Student: A histidine sits at the end of a helix, close to the target's C-terminus. How does the antibody meet it? The target is a bacterial HicA family toxin from a type II toxin-antitoxin system: MQRLPIVDWKDAVRVFEKVGWRHDRTKGSHYIMIKPDKPGLLSVPMHSPLKRGTLRKLINQAGLSVDEFLCLLRHDP

The starting Fv, with heavy (HC) and light (LC) chains each numbered sequentially, is: VH: QVQLVQSGAEVKKPGASVKVSCKASGYGSTSHALHWVRQAPGQGLEWMGYILLRIGFTKYNEKFKGKATMTSDTSASTAYMELSSLRSDDTAVYYCARLPSPFNLGFGYWGQGTTVTVSS VL: DIVMTQSPSTLSASVGDRVTITCKASQSDDDFFAWYQQKPGKAPKLLISDASTLQSGVPSRFSGSGSGTEFTLTISSLQPDDFATYFCQQDYRGHWTFGQGTKLEIK

Tutor: That is target H75, which rests against LC W96 and hydrogen-bonds to LC D91. The HC loops cover the preceding helix, including target D67, E68, L70, C71 and L72. Every structure and every effect on binding here comes from computation, not measurement.

Student: What happens with HC L52D/P102W, in CDR-H2 and CDR-H3?

Tutor: It ranks far worse than the start. HC L52 originally lies against target E68, C71 and L72, and HC P102 against D67 and L70. The mutant has no reliable placement. Burying a carboxylate near E68 could hurt, as could forcing in a bulky indole, but the two changes aren't separated.

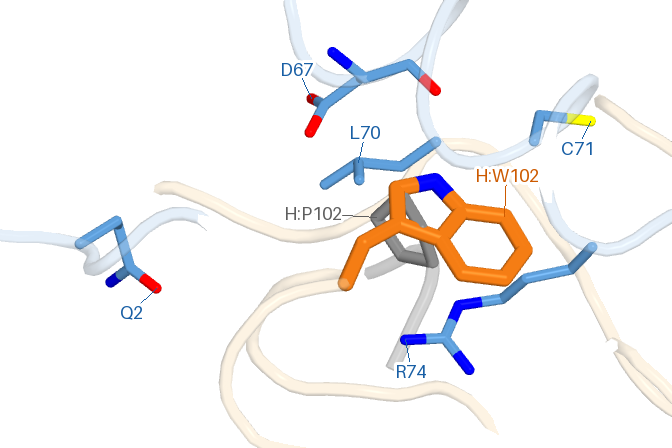
HC P102W near target D67, L70 and C71, with the old side chain gray, the new one orange and target residues blue. Throughout, dashed lines are the polar contacts of just the one model drawn; only those that persist from model to model count as bonds in the text.

Student: And HC R54L/P102N, in the same loops?

Tutor: A large predicted loss. HC R54 forms a salt bridge with target E68 and a hydrogen bond to the G63 backbone, neither of which a leucine side chain can make. Asparagine also gives up proline's rigid, nonpolar ring. Either may matter, though the modelled complex is too uncertain to tell.

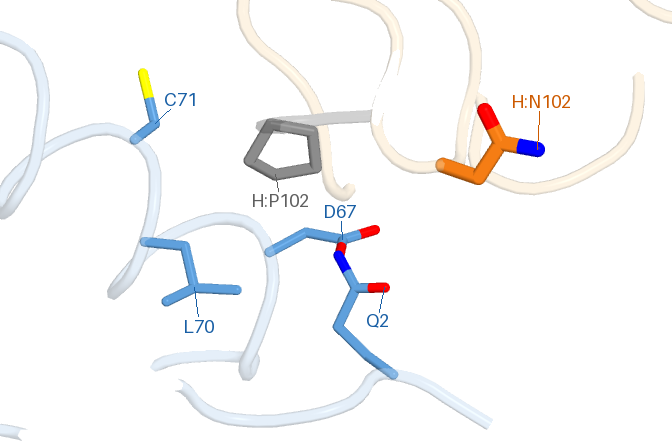
HC P102N laid onto the earlier design's pose, near target D67, L70 and C71.

Student: What about LC G94L alone, in CDR-L3?

Tutor: That ranks far worse. The glycine only grazes target H75, and with leucine no trustworthy binding arrangement emerges. The loop may depend on glycine's small size or backbone freedom.

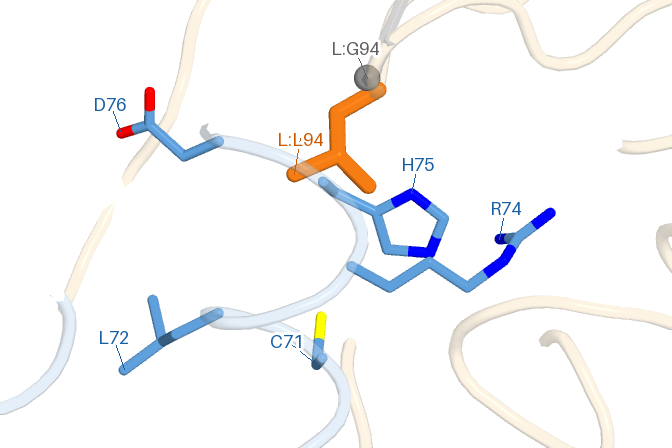
LC G94L laid onto the earlier design's pose, near target R74, H75 and D76.

Student: How does HC Y27R/Y50K fare, in CDR-H1 and CDR-H2?

Tutor: The predicted loss is large, so the start remains the running best. HC Y27 skims target D67, while HC Y50 covers C71. A charged lysine seems a poor substitute for a ring over cysteine, but the mutant's contacts can't be read confidently, and either change could be responsible.

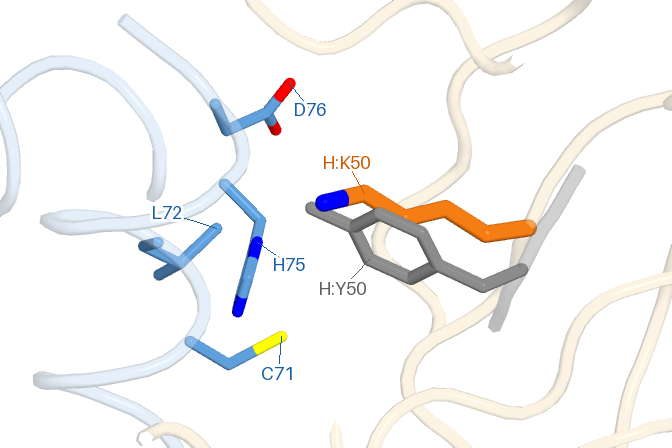
HC Y50K with target C71, L72, H75 and D76.

Student: What does LC D91L/W96Y do in CDR-L3?

Tutor: It ranks better and becomes the running best. LC D91's salt bridge to target R74 and hydrogen bond to H75 disappear, leaving leucine just brushing H75. LC Y96 lies against H75 as the tryptophan did. Meanwhile H75 gains packing from HC Y50 and a hydrogen bond from the LC G94 backbone, and the HC P102 backbone bonds to R74. The pair may let the helix end settle more snugly, though neither change earns the credit alone.

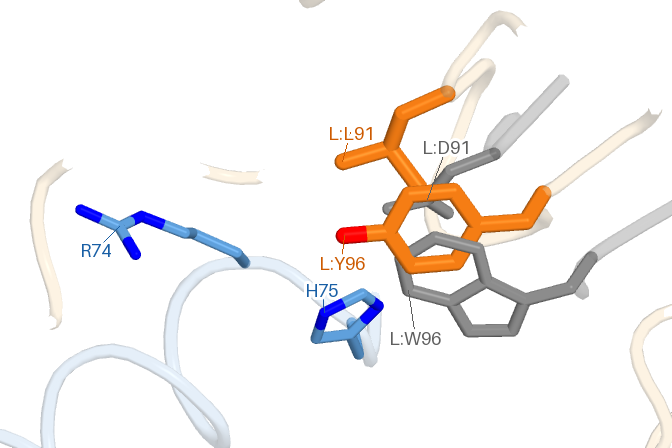
LC D91L/W96Y with target R74 and H75.

Student: Building on that, what about LC Y92K in the same loop?

Tutor: The ranking is about level, so it isn't kept. Neither tyrosine nor lysine holds a lasting contact with the target.

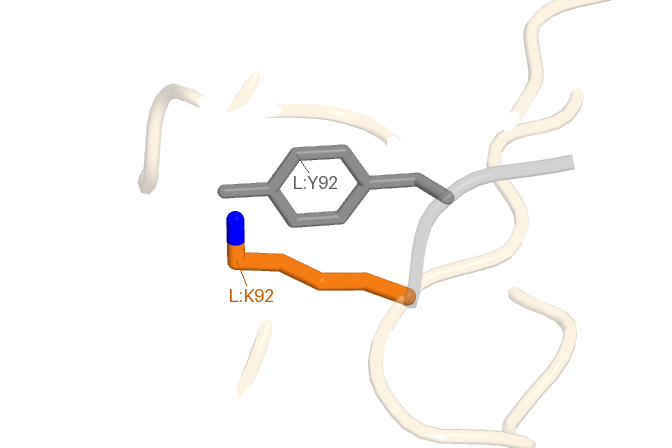
LC Y92K, with no target residue near enough to draw.

Student: And HC T30A/L52H, in CDR-H1 and CDR-H2?

Tutor: Essentially a tie, and the running best stands. HC A30 loses threonine's faint contact with target E68. HC H52 still meets E68 and C71, drops L72 and hydrogen-bonds to D67. HC S31 and the HC H32 backbone also bond to D67, but hydrogen bonds to target S65 and G63 go. These trades plausibly cancel.

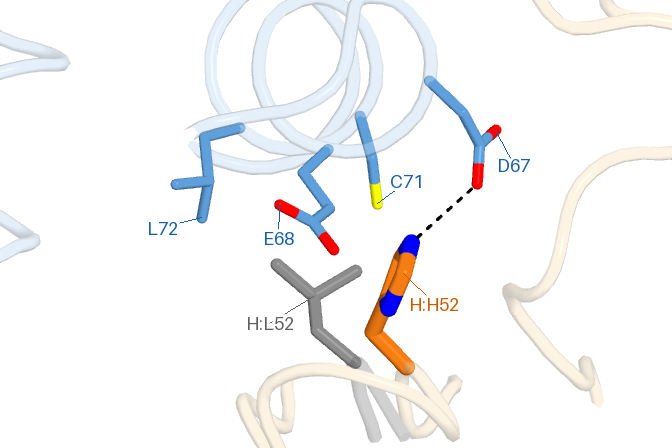
HC L52H with target D67, E68, C71 and L72.

Student: What comes of HC L99Q, in CDR-H3?

Tutor: No appreciable predicted difference, and it is set aside. A marginal contact with target R74 becomes one with H75. Salt bridges appear from HC K59 to target D76 and from LC D31 to R74, while the HC S31 and P102 backbones lose their hydrogen bonds. New charge pairs need not improve an interface overall.

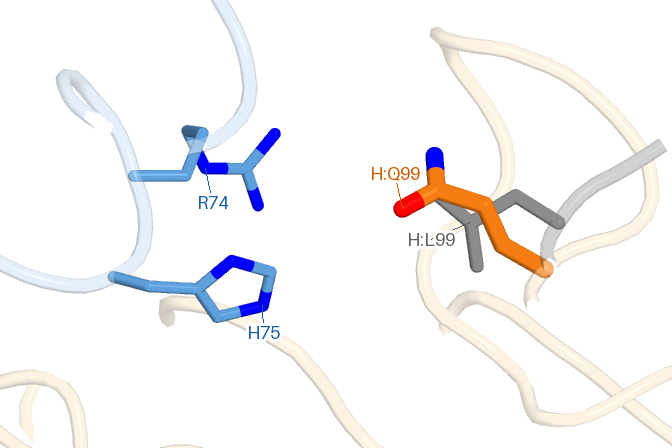
HC L99Q with target R74 and H75.

Student: How about LC L91F, back in CDR-L3?

Tutor: A predicted gain, which is carried forward. Where leucine hardly reaches target H75, phenylalanine packs against both R74 and H75, and framework residue HC W47 now meets H75 too. This change stands alone, so the credit is its own. A broad aromatic face probably suits the flat guanidinium and imidazole groups.

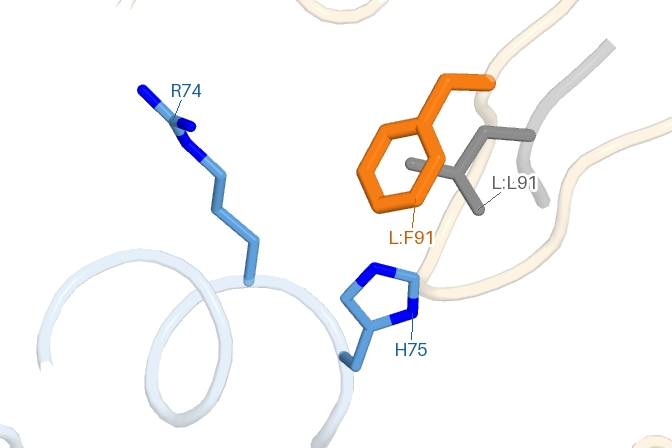
LC L91F with target R74 and H75.

Student: With that phenylalanine next door, what does LC Y92K do?

Tutor: It again ranks about the same and is left out. Both side chains still lack a stable target contact, which suggests this position contributes little.

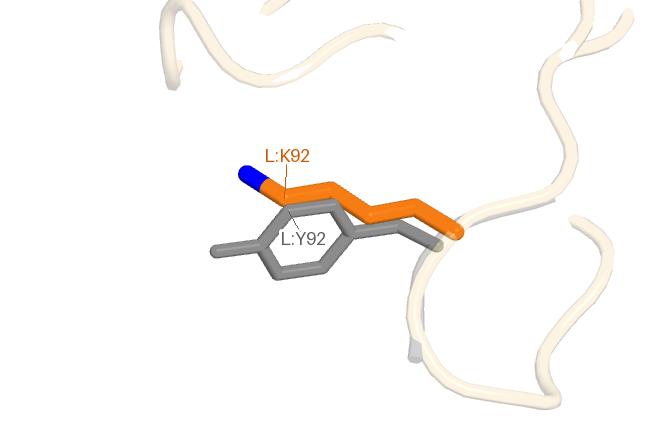
LC Y92K, without any target residue in drawing range.

Student: What about HC F103Y with LC G94L, in the two CDR3 loops?

Tutor: This mutant ranks worse and is dropped. HC F103 lies against target Q2, R3 and L70, whereas the tyrosine meets P5 and L70. LC L94 packs against H75 and P77, but glycine's backbone hydrogen bond to H75 is gone, as is the HC W47 contact. Given its earlier result alone, LC G94L is the likelier cause.

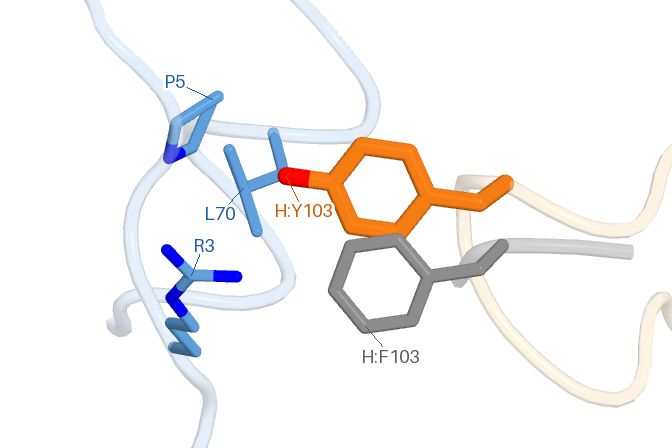
HC F103Y, with the old binder laid onto the new pose, near target R3, P5 and L70.

Student: And HC I55L/F103Y, in CDR-H2 and CDR-H3?

Tutor: That brings a predicted gain, and both changes join the running best. HC I55 only skirts target V19, L64 and E68, while leucine settles against E68. HC Y103 keeps Q2, R3 and L70 and adds V66. Closer packing may explain it, though neither change is isolated. It also suggests that the tyrosine wasn't the previous mutant's main problem.

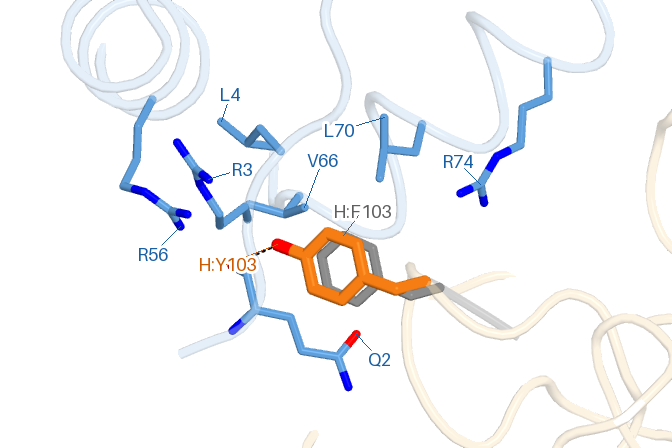
HC F103Y with target Q2, R3, V66 and L70.

Student: How does HC F57Y, in CDR-H2, do alongside LC G94L?

Tutor: It ranks worse, so neither stays. Either ring at HC 57 rests on target L72. LC L94 contacts R74 and H75, but again the backbone bond and HC W47's packing on H75 vanish. New hydrogen bonds to target D67 and C71 apparently don't compensate. The leucine remains the stronger suspect.

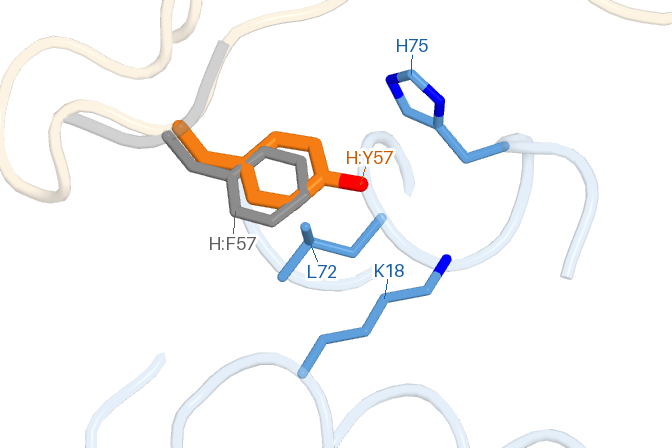
HC F57Y with target K18, L72 and H75.

Student: What about HC A33P/F57Y, which brings in CDR-H1?

Tutor: A predicted loss, leaving the running best as it is. Proline packs against target C71, which alanine scarcely reaches, and HC Y57 keeps L72 while adding K18 and a hydrogen bond to D76. Those local contacts don't explain the result. Elsewhere, HC S31 loses its bond to S65, HC W47 leaves H75 and HC L52 leaves E68, so the cost may lie in shifted neighbours.

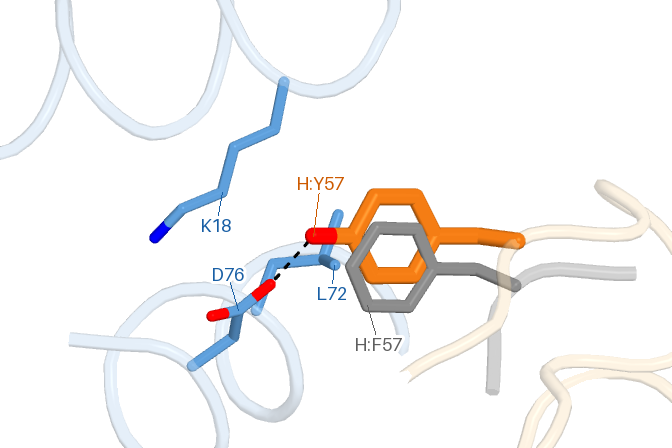
HC F57Y with target K18, L72 and D76.

Student: And HC S31I in CDR-H1, together with LC G94N?

Tutor: It ranks worse. HC I31 has no persistent contact, whereas the serine's backbone bonds to target S65, a partner HC H32 now takes over. LC N94 packs against H75 and bonds to the R74 and D76 backbones, replacing glycine's backbone bond to H75. HC L52 also slips off E68. This fits a preference for glycine, although either change could be at fault.

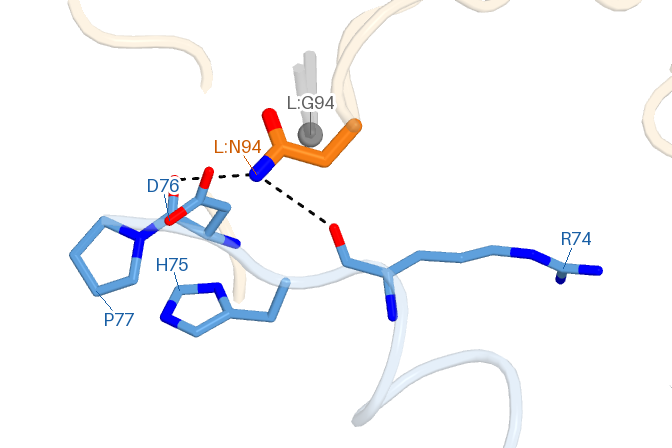
LC G94N with target R74, H75, D76 and P77.

Student: Which design is best overall?

Tutor: The one carrying HC I55L/F103Y and LC D91F/W96Y. It ranks far better than the start, with moderate confidence in its predicted interface. Its sequence is: VH: QVQLVQSGAEVKKPGASVKVSCKASGYGSTSHALHWVRQAPGQGLEWMGYILLRLGFTKYNEKFKGKATMTSDTSASTAYMELSSLRSDDTAVYYCARLPSPYNLGFGYWGQGTTVTVSS VL: DIVMTQSPSTLSASVGDRVTITCKASQSDDDFFAWYQQKPGKAPKLLISDASTLQSGVPSRFSGSGSGTEFTLTISSLQPDDFATYFCQQFYRGHYTFGQGTKLEIK

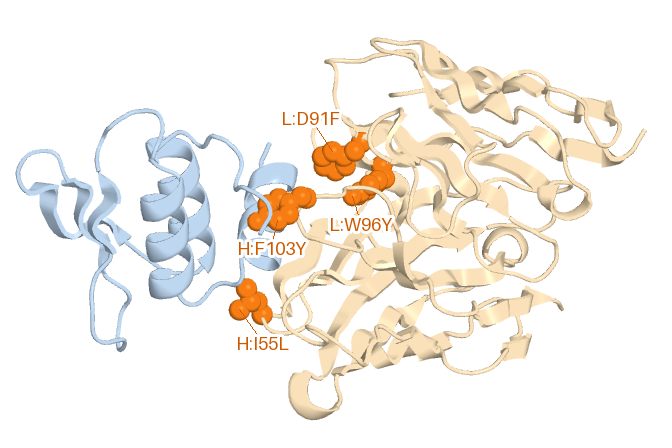
The whole final complex, with the target pale blue, the binder pale orange and side chains that differ from the start as orange spheres.

Student: So what does this target want from a binder?

Tutor: The predictions favor an aromatic enclosure for target H75, built from LC F91 and Y96 with HC W47 and Y50. The clearest evidence is for phenylalanine at LC 91, which also covers target R74, and the original salt bridge there is dispensable. The backbones of LC G94 and HC P102 supply hydrogen bonds to H75 and R74, respectively.

Along the helix, they favor mostly nonpolar packing: HC Y50, L52, L55 and F57 across target E68, C71 and L72, and HC P102 and Y103 across V66, D67 and L70. Histidine appears tolerated at HC 52. At the edge, the best design keeps HC R54's positive charge beside target E68 and the HC S31 backbone bond to S65.

They argue against replacing LC G94, since every mutant that does so ranks worse. Charges at HC 50 or 52, replacement of HC R54 or P102, and HC S31I, A33P or F57Y also look unfavorable, though that evidence comes only from paired changes. An added contact is best judged together with what it displaces.